# Fitting a minibinder to a DUF4145 protein

An arginine sits on a helix of the DUF4145 domain-containing protein from Bacteroidales, placing a positive charge just one turn from a nonpolar valine and methionine. This mixed surface is part of the site for a helical, 66-residue minibinder. All structures and binding effects described here are computed with a model rather than measured.

Target sequence: MMDIDVFVARIENFTEITASEAIPFFGYYLTKIKNNTSFTAKDIEECFIALSIPKYSNISAYLTKAVKKKTFVKNKQGGYNISLAESRRIDEILNIPRKIVLSSNLFPLELFDGTRDYLRKTARQAILCYDIEAYDACLVMVRRILETLIIELFEKKGISERIKNANGYYMFCGDLIDELLKEKILWTIGRNTVQALPSIKTKGDLSAHNRRFNAKKSDIDQLKDGLRITIEELIHLIDYSIH

Starting binder: SMREEPLREFRDYLERLKRSGAQNYGERIDGLVEKLAELEEKYGPEALVAFSKDINEALRLLRAAQ

Here is the predicted structure of the unmutated complex.
Amino acid sequence: MMDIDVFVARIENFTEITASEAIPFFGYYLTKIKNNTSFTAKDIEECFIALSIPKYSNISAYLTKAVKKKTFVKNKQGGYNISLAESRRIDEILNIPRKIVLSSNLFPLELFDGTRDYLRKTARQAILCYDIEAYDACLVMVRRILETLIIELFEKKGISERIKNANGYYMFCGDLIDELLKEKILWTIGRNTVQALPSIKTKGDLSAHNRRFNAKKSDIDQLKDGLRITIEELIHLIDYSIH
Amino acid sequence: SMREEPLREFRDYLERLKRSGAQNYGERIDGLVEKLAELEEKYGPEALVAFSKDINEALRLLRAAQ
């Protein structure tokens, strides 16, 4: 649990603000950082004492005015909480982003249920990078997901030696795609997957190797449907349910 | 500081990445994924927003190793 002195260190120019200006930050700290359900005038006073700074002369009167100004809200038990509007204002001052809920906007993470842990981990980070607008990292991780799925398929079919170089290391993505598409007996690759793979590789290679390439959301969005179809087909061909 | 800790840990990782003897690009991406997963587990997914630019910079460094 974060101590109040660590919290106030995040506030630019905290030593220059007035006691009345500090109280909203203390209300925020008590409820959003310490996760108290509410706070009292005594709790605010203790924040001043813990920091060894001059306290506001009449905290109870301040809290009454703050409720009228809608800075704070009062509950039925006589405790206080920070209003939604004031909480958002302080979020902006502290440069705290809104909570992240892992989305399905790239692809649903559930698509990887039943696969290997490292594959699910890579997929989770790809989705997160998409959600936080780290699009170059997202594309590179998508490329890595496809490489891993192709390797898993060859391993499952007992032919992984066909995709290793002279040193025993697995081939790079382009060669993996070539070997995947070359095999006609052990599996059949659907037309949509055949059409999607080169574009996904090209944009992933640009994100991985071209210093001047900066991926945009649109670069990924143009690939999303093909990507989802490709992942689903590879996972089906691997068939993680059979050991 | 708590707000600086996840960013400092990621920047330390980037410095080690620059000096690492990682054998190939795939291993470097796997390492990046592991580091981001570690930071997400330790600090929550919201912390990753704070250094999203740094994540893209790590990718630029991996490009330079091409």

That arginine, the target's Arg144, forms a salt bridge with Asp30 in the binder's second helix. The third helix lies against target Ile100, Leu128 and Ile132, and the fourth runs past target Asp136.

## Round 1: I29L, E46D and L48V

Together, I29L, E46D and L48V are predicted to impair binding severely. In the binder, Leu29 keeps target Val140 but leaves Arg144, the shorter Asp46 loses a hydrogen bond to the target's Ile100 backbone, and Val48 no longer reaches target Leu128. The binder also shifts, so chemically conservative changes may still spoil the fit. The starting sequence remains the working design.

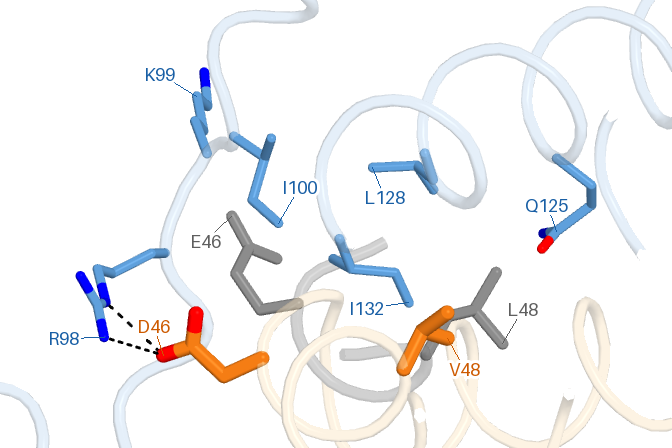
E46D and L48V near target Ile100, Leu128 and Ile132, with old side chains gray, new ones orange and target residues blue. Each close-up shows one of several predicted models, with close polar atoms joined by dashes; some don't hold up in repeat predictions, and the text doesn't count them.

## Round 2: P45I

P45I, in the third helix, is computed to be unfavorable and is dropped. Isoleucine keeps proline's contact with target Ile100 and adds Leu128. However, the binder moves, parting its Tyr25 from target Val140 and its Ser52 from target Ile132, which may outweigh the local gain.

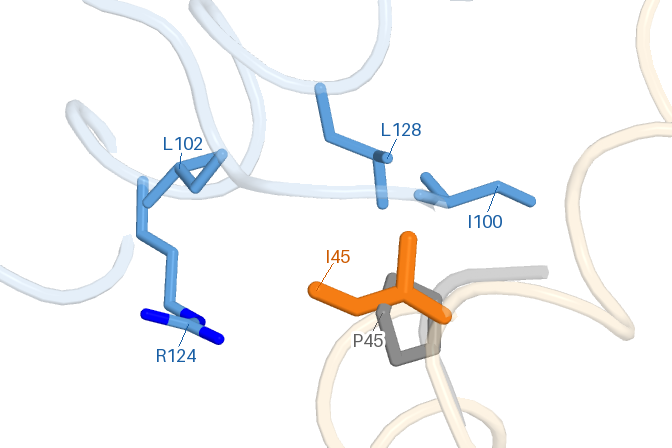
P45I beside target Ile100, Leu102, Arg124 and Leu128.

## Round 3: L59V

L59V, in the fourth helix, is predicted to improve binding and enters the working design. Like leucine, valine rests against target Asp136, Ala137 and Val140. Nearby, binder Asn56 gains hydrogen bonds to the backbone of target Tyr135 and Asp136. The shorter side chain perhaps lets the helix settle more comfortably.

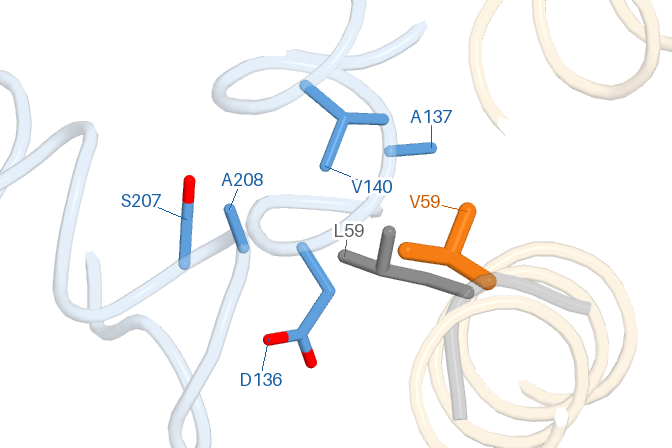
L59V facing target Asp136, Ala137 and Val140.

## Round 4: E46H, S52I and A64W

The combination of E46H, S52I and A64W is predicted to destabilize the complex greatly. Binder His46 only grazes target Ile100, where glutamate made firm contact. The bulkier Ile52 and Trp64 add packing against target Ala134 and Arg211, respectively, but the binder shifts and loses contacts elsewhere. None of these changes is kept.

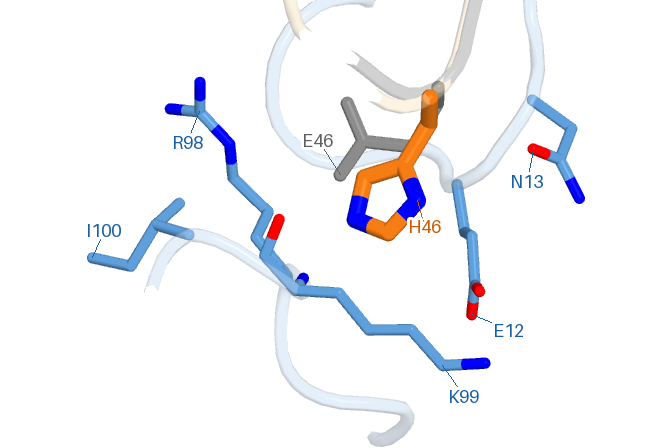
E46H near target Arg98, Lys99 and Ile100, with the old binder overlaid on the new pose.

## Round 5: D30Y, E40L and P45W

D30Y, E40L and P45W are predicted to be strongly deleterious and are discarded. The variant cannot be placed reliably, so its contacts are unknown. Losing the acids that pair with target Arg144 and Arg124 is a plausible cause, as is crowding by tryptophan where proline meets target Ile100 and Leu128.

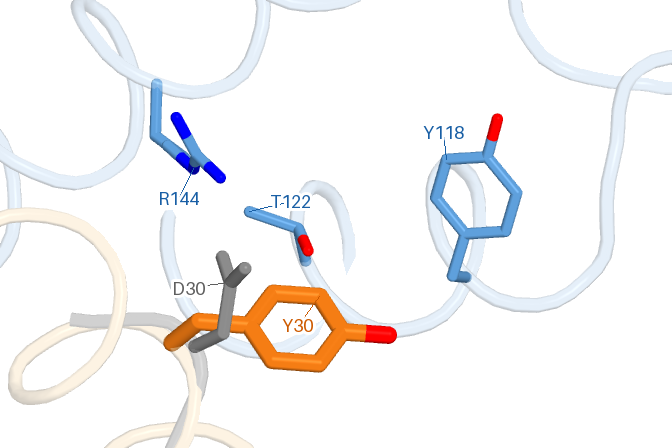
D30Y near target Tyr118, Thr122 and Arg144, with the variant overlaid on the earlier pose.

## Round 6: G26R, V49A and V59A

Introducing G26R, V49A and V59A is predicted to boost binding, and all three carry forward. Where glycine only skims target Arg144, binder Arg26 lies against it despite their like charges, forms a salt bridge with target Glu147 and hydrogen-bonds to the backbone of target Tyr170 and Met171.

The alanines cover less surface than the valines: Ala49 retains target Ile100 and Ile132, and Ala59 only Ala137. Binder Tyr25 meanwhile gains target Phe172, and binder Ser52 a hydrogen bond to the Ile132 backbone. This round cannot assign credit to any single change.

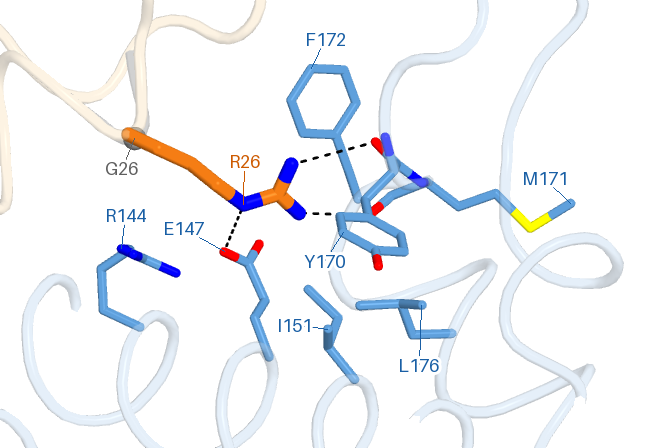
G26R among target Arg144, Glu147, Tyr170 and Met171.

## Round 7: N56A

N56A is predicted to be neutral, so the binder keeps Asn56. Alanine still touches target Ala134 but gives up the hydrogen bonds to the backbone of target Tyr135, Asp136 and Ala137. Either those bonds add little, or renewed contact between binder Ile55 and target Ala134 compensates.

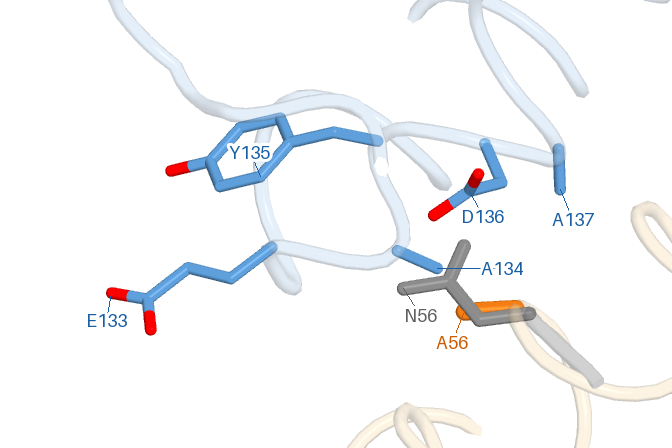
N56A beside target Ala134, Tyr135, Asp136 and Ala137.

## Round 8: M2P, D54E and R63A

With M2P, D54E and R63A, computed binding is about the same, and the working design stands. Binder positions 2 and 54 make no lasting target contact before or after. Ala63 keeps target Val140 but loses arginine's salt bridge to Asp136 and its hydrogen bonds to the backbone of target Ser207, Asn210 and Phe213. The contacts do not explain why this costs so little.

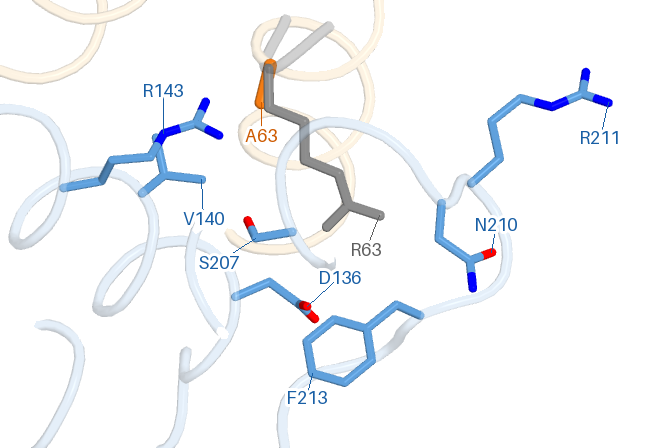
R63A near target Asp136, Val140, Ser207 and Phe213.

## Round 9: V33M, L36Q and E40Y

V33M, L36Q and E40Y, all in the second helix, are predicted to diminish binding sharply and are set aside. Binder Met33 trades target Lys121 for Tyr118. Gln36 hydrogen-bonds to target Gln125, which leucine only brushes. Tyr40 reaches target Ile100 and Val101 but gives up glutamate's salt bridge to Arg124 and hydrogen bond to Gln125. The lost charge pair is one possible cause.

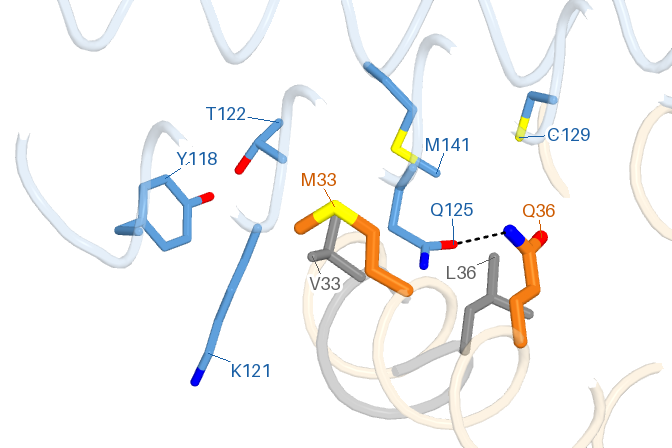
V33M and L36Q near target Tyr118, Lys121, Gln125 and Met141.

## Round 10: E34D

The predicted effect of E34D is neutral, and Glu34 stays in the binder. Aspartate loses packing against target Lys121 but preserves the salt bridge, suggesting that the acid's length matters little here.

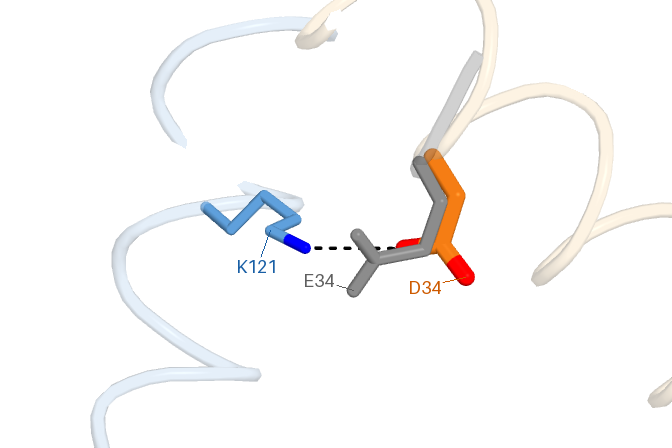
E34D beside target Lys121.

## Round 11: L36Y, N56S and R63N

As a set, L36Y, N56S and R63N are computed to be highly unfavorable and are not kept. Binder Tyr36 presses against target Cys129 and Met141, which leucine scarcely meets, while binder Leu32 loses Met141. Ser56 drops its hydrogen bonds to the target backbone, and Asn63 gains one to target Arg143 but loses the Asp136 salt bridge. Since positions 56 and 63 each tolerate alanine, suspicion falls on the bulky tyrosine, though altering both polar residues together could also matter.

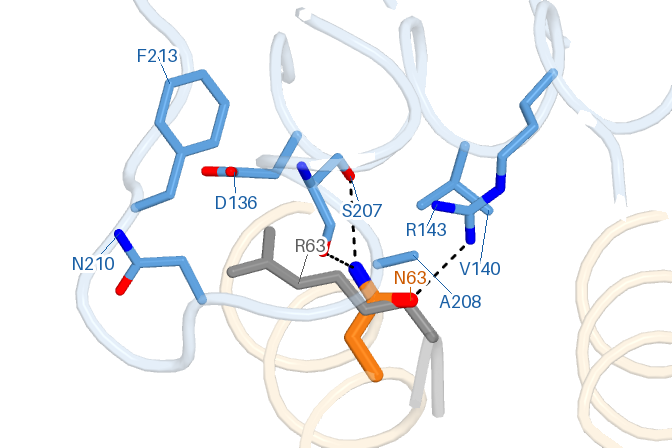
R63N near target Asp136, Arg143 and Ser207.

## Round 12: L14V

L14V is predicted to leave binding essentially unchanged and is not adopted. Neither side chain at this first-helix position engages the target steadily, which probably explains the result.

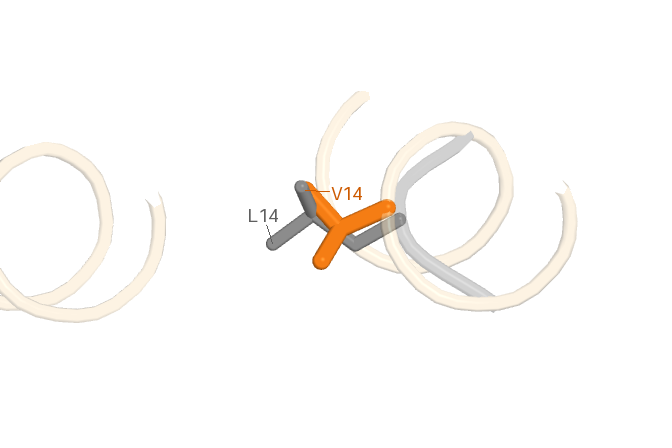
L14V, with the old binder overlaid on the new pose and no target residue near enough to draw.

## Round 13: R26Q

R26Q is computed to be neutral, leaving Arg26 in the binder. Glutamine lies against target Arg144 and Phe172 without arginine's Glu147 salt bridge or backbone hydrogen bonds. Relief from repulsion by Arg144 may offset those losses.

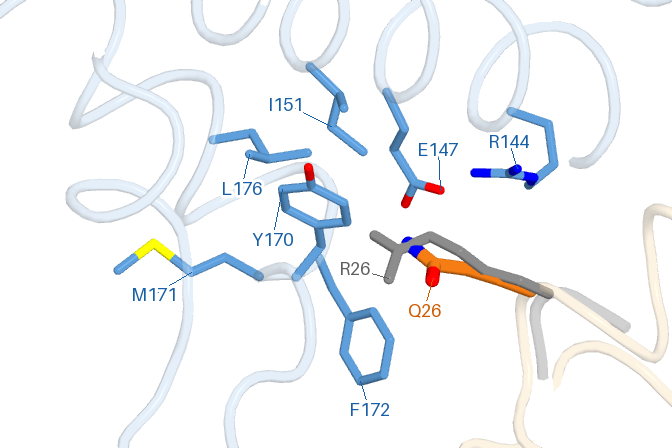
R26Q among target Arg144, Glu147 and Phe172.

## Round 14: I29V, A37L and A59L

Combining I29V, A37L and A59L is predicted to destabilize the complex markedly, so the working design is unchanged. Binder Val29 keeps target Val140 but loses Arg144, while Leu37 meets target Lys121 and Gln125 as alanine does. Leu59 regains target Asp136 and Val140, yet the binder shifts and its Tyr25 leaves target Phe172. Excess bulk at position 59 would agree with round 3, though it is not isolated here.

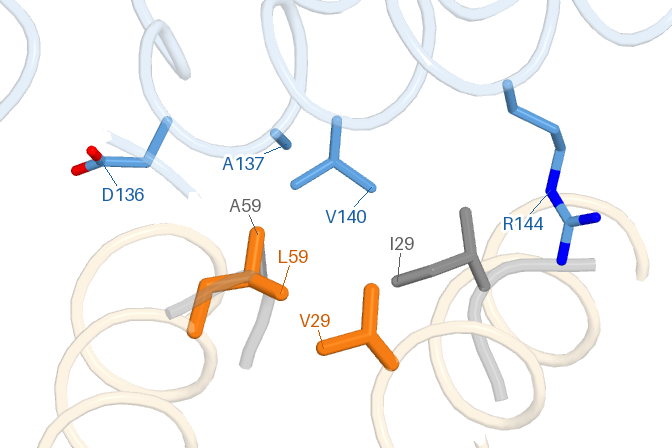
A59L and I29V near target Asp136, Ala137, Val140 and Arg144.

## Round 15: D30G, L36E and L61R

D30G, L36E and L61R are predicted to impair binding greatly and are rejected. No dependable bound structure emerges. Glycine removes the salt bridge to target Arg144 and may loosen the helix, while glutamate could bury a charge near target Cys129 and Met141. The binder's original Leu61 has no persistent target contact.

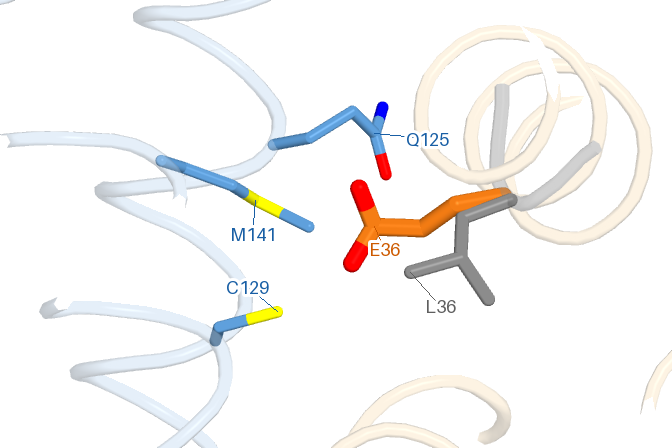
L36E near target Gln125, Cys129 and Met141, with the variant overlaid on the earlier pose.

## The design with G26R, V49A and L59A

The best design comes from round 6 and is predicted to bind far better than the start.

Final sequence: SMREEPLREFRDYLERLKRSGAQNYRERIDGLVEKLAELEEKYGPEALAAFSKDINEAARLLRAAQ

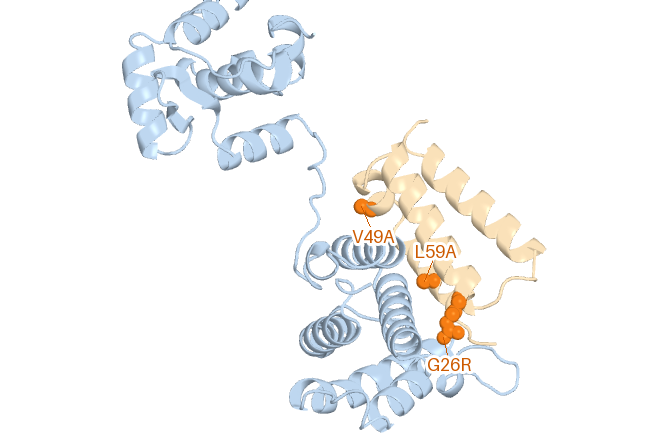
The final complex, with the target pale blue, the binder pale orange and side chains that differ from the start as orange spheres.

## What this target wants from a binder

The predictions favor a second helix with acids at binder positions 30, 34 and 40, facing target Arg144, Lys121 and Arg124. Alongside them, nonpolar Ile29, Leu32 and Val33 cover target Val140 and Met141, and position 26 accepts arginine or glutamine. In the third helix, Pro45, Leu48 and Ala49 cover target Ile100, Leu128 and Ile132. Position 59, opposite target Ala137, fares better with something smaller than leucine. Binder Asn56 and Arg63 make extensive polar contacts, yet each appears replaceable.

The predictions disfavor isoleucine at binder position 45, along with variants that remove the acids at 30 or 40, replace Ile29 or Glu46, or put a polar, charged or aromatic residue at 36. Apart from P45I, these warnings come from combined changes, so they remain inferences about the individual positions.